# Designing a minibinder for the molybdopterin synthase sulfur carrier subunit

Target sequence: MIKVLFFAQTRELVGVDSVTVETDQITAEVLRQQLCGKGEQWAQALQSGKLLVAVNQDMVKMDTVLKSGDEVAFFPPVTGG

Starting binder sequence: SPENEAEAEAVRERLLARLEEKKAEKRARIEELRAEGAGAEEEIAELQRDIEGLEILFALLIEMEVDKIFQ

Co-folded model of the target and the binder:
Amino acid sequence: MIKVLFFAQTRELVGVDSVTVETDQITAEVLRQQLCGKGEQWAQALQSGKLLVAVNQDMVKMDTVLKSGDEVAFFPPVTGG
Amino acid sequence: SPENEAEAEAVRERLLARLEEKKAEKRARIEELRAEGAGAEEEIAELQRDIEGLEILFALLIEMEVDKIFQ
Repeated sequence: MIKVLFFAQTRELVGVDSVTVETDQITAEVLRQQLCGKGEQWAQALQSGKLLVAVNQDMVKMDTVLKSGDEVAFFPPVTGG
Repeated sequence: SPENEAEAEAVRERLLARLEEKKAEKRARIEELRAEGAGAEEEIAELQRDIEGLEILFALLIEMEVDKIFQ
């Protein structure tokens, strides 16, 4: 099980603080795409491009393979926040 | 409930402390690379970008309501 956390305007768009996904052996990019498929607000919140990802409180690349028990955060690269 | 708020506060504090630990590790790595001399500019730049990302996540966790961190 992988737990995904949302913050700020991403959280407001998707309407939840977190989701749990029953998968392992996918990349963070594949996870992002699957979550985008949940609806238009999800796709808007998780648009590719400048989205940052962290796994277990460390910065990673979108091609990082996820493991069961991972905590994943997607967030925009906000600098004045 | 007060018990749930106390648990959420403890979880937030642990996550924030872990972020600081990760930032400190990256800063220490930058210092090691600078002490070794030239040839590490790309690795240093990547570590600096990682630190910036962790600072953003830190700020987001501070602003998050504690009772919503782990429902």

The target is the molybdopterin synthase sulfur carrier subunit from Gammaproteobacteria. The site pairs an aromatic patch, F7 and F75, with a largely polar loop containing N56, Q57, D58, M59 and K61. The 71-residue binder lays helix 1 along that loop and helix 2 across both loop and patch, while its tail reaches target D17.

All structures and binding effects here are computed rather than measured, so they may be mistaken. Each candidate is made from, and compared with, the running best, initially the starting design.

## The two helices and the tail

Problem: What happens when binder helix 2 takes L54F and L57M?

Solution: The pair is predicted to weaken binding greatly. Binder L54 originally rests against target D58 and M59, and binder L57 against the aromatic patch. The candidate has no reliable placement on the target. The bulkier ring or the more flexible methionine may spoil the fit, but neither is tested alone. Both leucines stay.

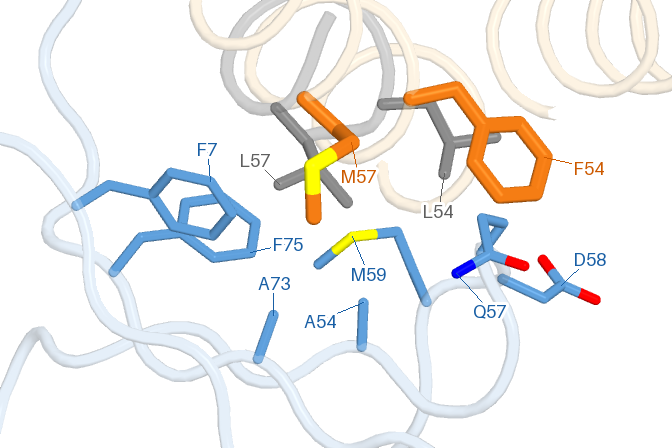
Binder L57M and L54F are overlaid on the earlier pose near target F7, D58, M59 and F75, with old side chains gray, new ones orange and target residues blue. The close-ups each come from a single predicted structure, whose polar contacts are dashed; the text goes by what most predictions agree on, which may be fewer bonds.

Problem: How does the binder fare with K26N in helix 1 and K68D in the tail?

Solution: These mutations are predicted to be very harmful and are dropped. Binder K26 forms a salt bridge with target D58, and binder K68 touches target D17. Asparagine cannot preserve the charge pair, and aspartate could repel D17. Either might explain why no dependable complex emerges.

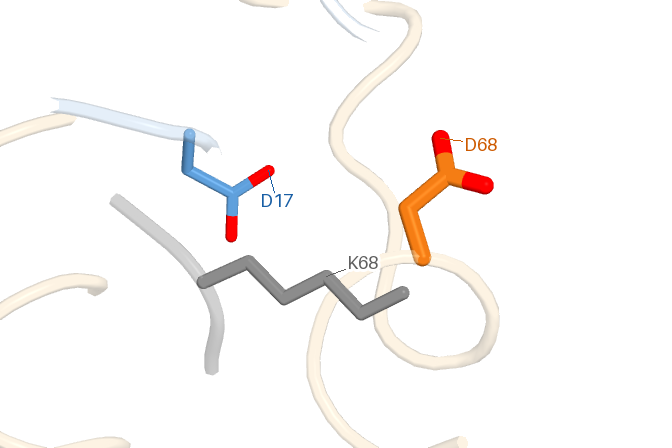
Binder K68D is overlaid on the earlier pose beside target D17.

Problem: What follows from E63D at the end of helix 2, together with F70Q and Q71V in the tail?

Solution: The set is predicted to be harmless, with no gain to carry forward. Binder E63 has no lasting target contact, while F70 and Q71 only graze target K3 and D17, respectively. None of the replacements engages the target steadily. Binder M64 and K68 also lose touch with D17, suggesting that those contacts contribute little.

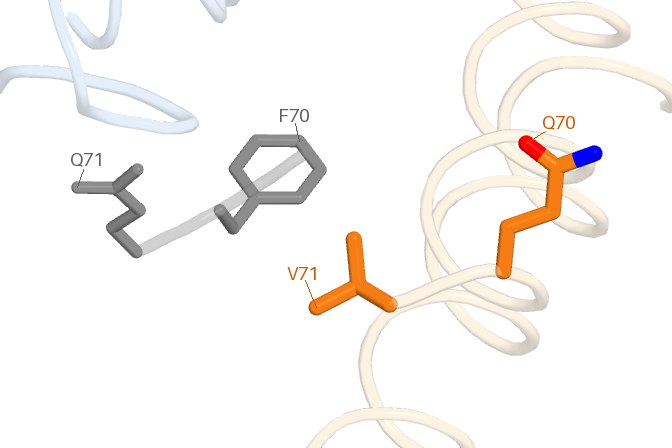
Binder Q71V and F70Q are shown with the old binder overlaid on the new pose and no target residue close enough to draw.

Problem: What is the effect of I62R in helix 2?

Solution: Predicted binding is essentially unchanged, and the starting design remains the running best. Neither isoleucine nor arginine holds a contact with the target here, which probably explains why swapping a hydrophobic side chain for a charged one matters so little.

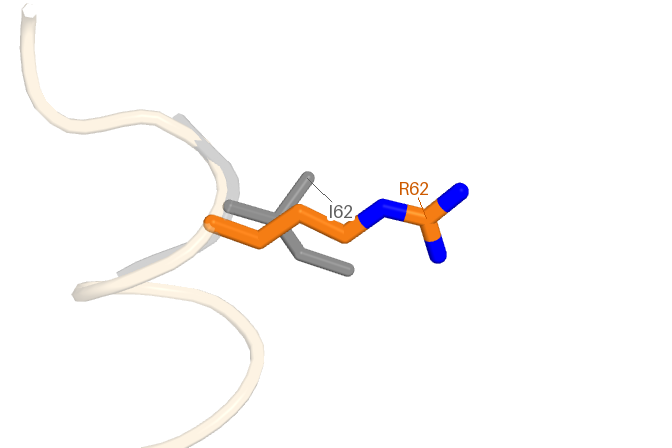
Binder I62R is shown with no target residue close enough to draw.

## Helix 1 along the polar loop

Problem: How does R18M in helix 1 affect the design?

Solution: It is predicted to impair binding severely and is not kept. Binder R18 donates a hydrogen bond to the backbone of target N56 and lies against target Q57. Methionine offers a long side chain but no equivalent donor, and the candidate cannot be placed with confidence. Arginine's polar tip therefore seems important.

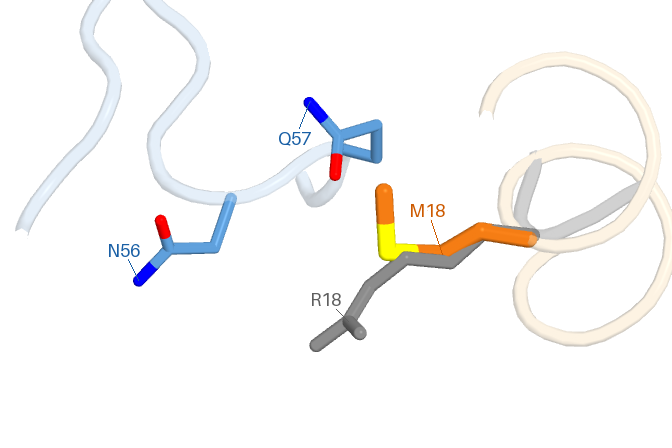
Binder R18M is overlaid on the earlier pose near target N56 and Q57.

Problem: What do K22P in helix 1 and K68T in the tail do together?

Solution: Binding is predicted to weaken sharply, so both lysines stay. Binder K22 and K68 originally meet target D58 and D17, respectively, whereas the candidate finds no convincing arrangement. Proline lacks the backbone NH needed for helical hydrogen bonding, making it the likelier cause, though its effect is not isolated.

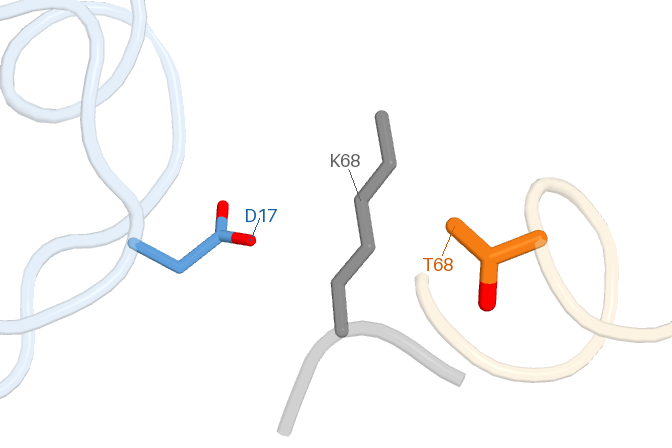
Binder K68T is overlaid on the earlier pose next to target D17.

Problem: What happens with R18Q in helix 1?

Solution: This mutation is predicted to be very harmful and is discarded. Glutamine can donate hydrogen bonds, yet no trustworthy pose replaces the one in which arginine meets target N56 and Q57. Taken with the methionine result, this suggests that the position needs arginine's reach, its positive charge or both.

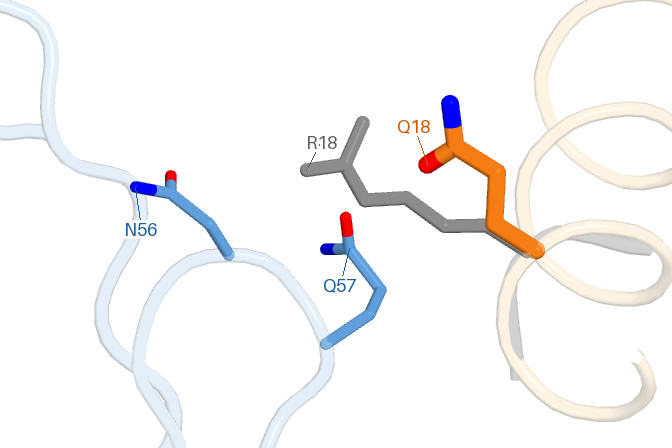
Binder R18Q is overlaid on the earlier pose beside target N56 and Q57.

Problem: How does the binder fare with L15K in helix 1?

Solution: L15K is predicted to improve binding, and this candidate becomes the running best. Lysine keeps leucine's contact with target Q57 and adds a salt bridge to target E71. Its hydrocarbon stem and charged tip plausibly suit these two jobs. In the tail, binder D67 gains a salt bridge with target R11, while binder K68 loses its packing against target D17.

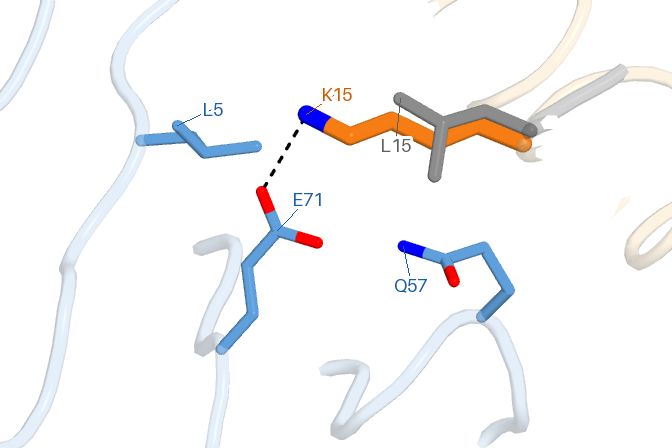
Binder L15K is shown with target L5, Q57 and E71.

## Between the polar loop and the aromatic patch

Problem: What results from combining L19Y in helix 1, L57R in helix 2 and M64F in the tail?

Solution: The combination is predicted to impair binding greatly and is set aside. In the running best, binder L19 touches target Q57, binder L57 covers target F7 and F75, and binder M64 also meets F7. Burying arginine's charge on that patch could be costly, as could fitting in larger rings. Without a reliable pose or separate tests, the cause stays open.

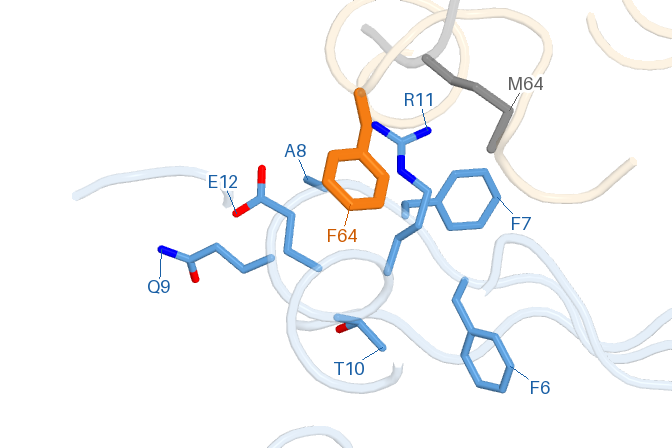
Binder M64F is overlaid on the earlier pose near target residues F6 through E12.

Problem: How do L54Y and E63I in helix 2, plus D67Y in the tail, affect the design?

Solution: Together they are predicted to weaken binding severely, and none is retained. Beforehand, binder L54 sits against target D58 and M59, binder E63 brushes target A8, and binder D67 pairs with target R11. The new placement is uncertain. Crowding at position 54 and removal of the tail's salt bridge are both possible causes.

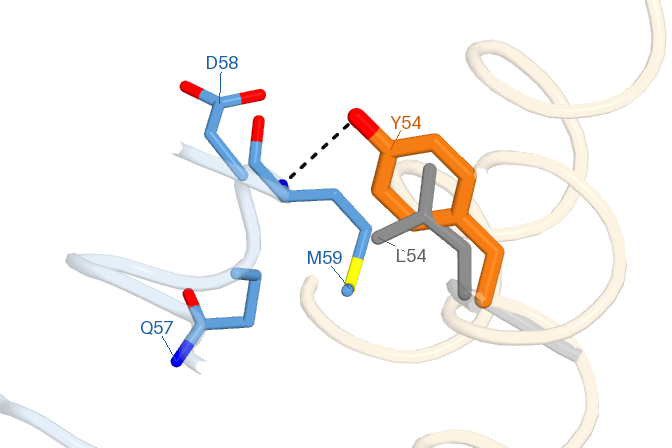
Binder L54Y is shown with target Q57, D58 and M59.

Problem: What do L19M in helix 1 and I62R in helix 2 do together?

Solution: They are predicted to strengthen binding, and both join K15 in the running best. Binder M19 lies against target Q57 as leucine does, while position 62 still has no steady partner. Since I62R alone is neutral in the starting design, L19M is the likelier contributor. Flexible methionine may fit Q57 more closely, but the contacts show no clear reason for the gain.

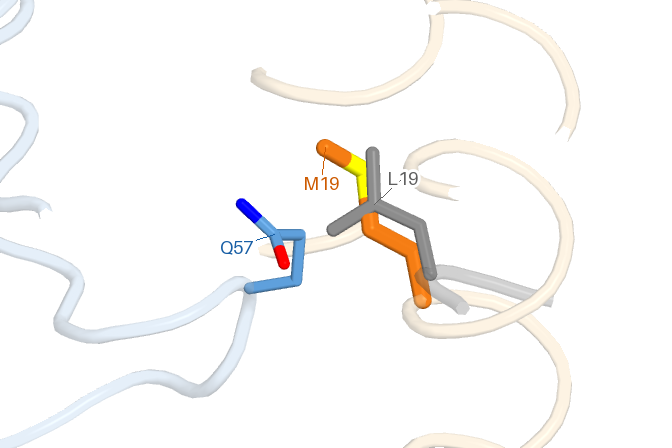
Binder L19M is shown beside target Q57.

Problem: What follows from E13Q in helix 1, L57Y in helix 2 and F70V in the tail?

Solution: This set is predicted to be helpful, and all three mutations enter the running best. Binder Y57 retains leucine's contacts with target F7 and F75 and extends to target A54 and A73, whose small side chains may leave room for a ring. Binder V70 settles against target strand residues K3, L5 and S18, where F70 has no steady hold. Binder position 13 stays out of contact. Broader packing probably explains the gain, though no single mutation can take the credit.

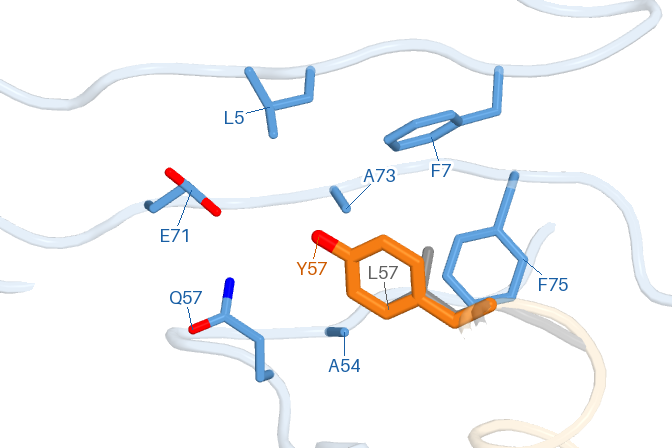
Binder L57Y is shown among target residues including F7, A54, A73 and F75.

Problem: What is the effect of M19H in helix 1?

Solution: Histidine is predicted to impair binding greatly, so methionine stays. Binder M19 rests against target Q57, but H19 only skims it, and binder V70 loses its contacts with the target strands. New interactions, including a backbone hydrogen bond between binder K15 and target Q57 and a salt bridge between binder K22 and target D58, apparently cannot compensate. An aliphatic side chain seems to fit here better than a polar ring.

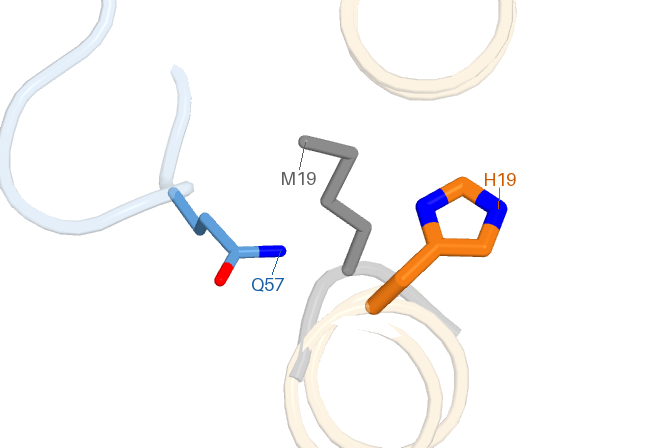
Binder M19H is shown next to target Q57.

## Helix 2 across the site

Problem: How does the binder fare with L54Y and L60K in helix 2?

Solution: The pair is predicted to be very harmful and is dropped. Binder Y54 still meets target M59 and hydrogen bonds to its backbone, but gives up leucine's contact with target D58. Binder K60 keeps target F7 and trades target F75 for a salt bridge to D17. Binder Y57 also leaves F75, engaging target Q57, and binder K26 loses its salt bridge to D58. The added polar bonds seem a poor exchange for the original packing.

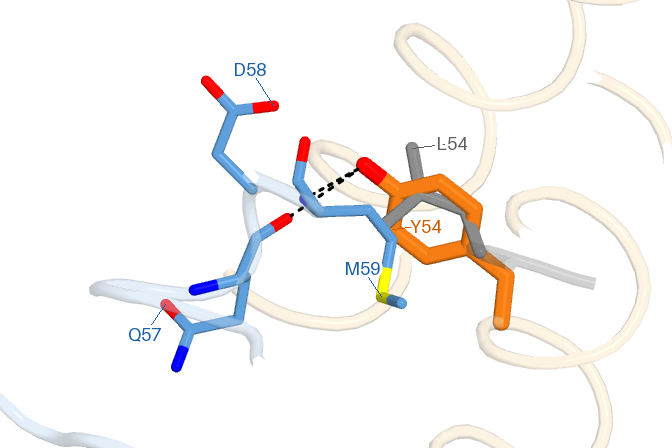
Binder L54Y is shown near target Q57, D58 and M59.

Problem: What happens when helix 2 takes L54F and L60F?

Solution: Binding is predicted to weaken greatly, and the running best stands. Binder F54 preserves the contacts with target D58 and M59, while binder F60 keeps target F7 but exchanges F75 for A8. In the tail, V70 loses its strand contacts, and K68 pairs with target D17 but nears the like-charged target R11. The larger rings may shift the binder, although their separate effects are unknown.

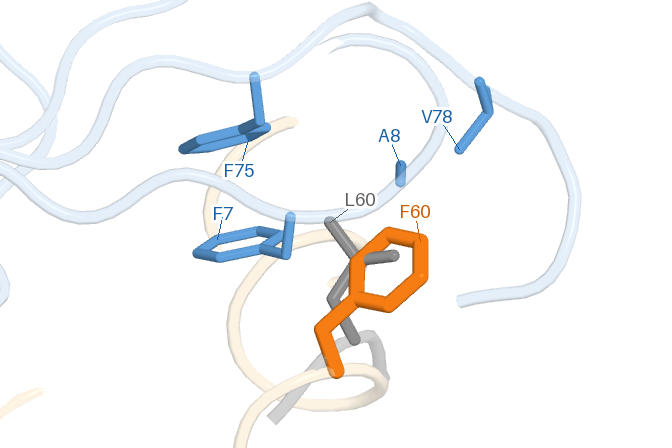
Binder L60F is shown with target F7, A8, F75 and V78.

Problem: What results from E46F in helix 2 with K68R in the tail?

Solution: These mutations are predicted to impair binding and are not adopted. Binder E46 forms a salt bridge with target K61, which F46 merely grazes. Binder K68 only brushes target R11 and D17, whereas R68 forms a salt bridge with D17 and brings its positive charge close to R11. Binder V70 also loses target S18. Repulsion or a poorly accommodated phenylalanine could be responsible.

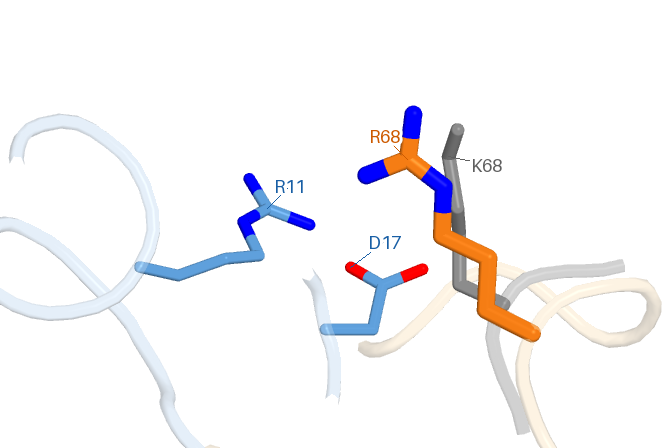
Binder K68R is shown with target R11 and D17.

Problem: How does E46T in helix 2 affect the design?

Solution: It is predicted to be harmless but no improvement, so E46 remains. Threonine gives up the salt bridge to target K61 and makes no steady contact in its place. That bridge thus appears dispensable, and its loss alone is unlikely to explain the previous candidate's decline.

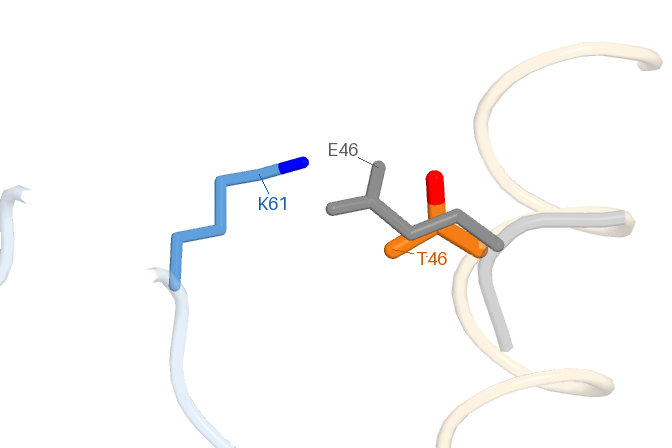
Binder E46T is shown beside target K61.

Problem: What do L54W in helix 2 and K68R in the tail do together?

Solution: They are predicted to weaken binding severely, and neither is kept. The running best has binder L54 against target D58 and M59 and binder K68 lightly touching target R11 and D17, but this candidate has no credible pose. Tryptophan may be too large, consistent with the other rings tried at position 54, though K68R could also contribute.

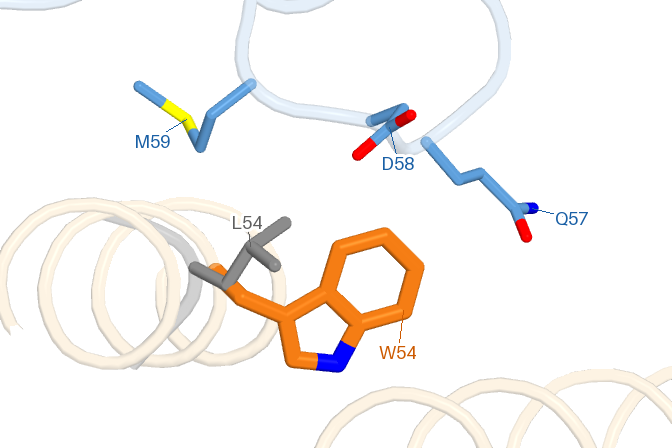
Binder L54W is shown with target Q57, D58 and M59.

## The whole interface

The overall best design carries E13Q, L15K, L19M, L57Y, I62R and F70V. It is predicted to bind far better than the starting design, with a confidently modelled interface.

Final binder sequence: SPENEAEAEAVRQRKLARMEEKKAEKRARIEELRAEGAGAEEEIAELQRDIEGLEIYFALLREMEVDKIVQ

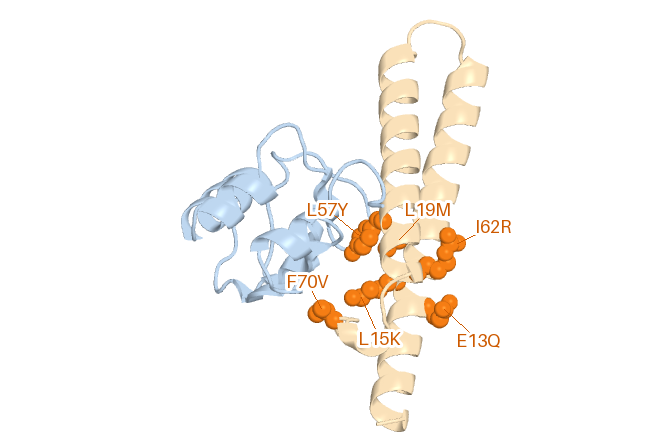
The final complex shows the target in pale blue and the binder in pale orange, with side chains that differ from the start as orange spheres.

The predictions favor broad hydrophobic cover for the target's aromatic patch. Binder Y57 spans target F7, A54, A73 and F75, supported by the aliphatic binder residues L60 and M64, while binder I56 covers target F75, P77 and V78. In the tail, the small hydrophobic V70 extends the interface to target K3, L5 and S18.

Along the polar loop, the predictions favor long, positive side chains on helix 1: K15 reaching target Q57 and E71, R18 against Q57, and K22 and K26 beside target D58. Binder position 19 suits an aliphatic residue such as methionine, and position 54 suits leucine against target D58 and M59. Binder positions 62 and 63 tolerate some change, and the salt bridge at 46 appears optional.

The predictions argue against replacing binder R18 or putting histidine at 19. On the less direct evidence of combined mutations, they also disfavor aromatic rings at 54, arginine at 57, lysine or phenylalanine at 60, and proline within helix 1. New hydrogen bonds and salt bridges look most useful when the core packing survives alongside them.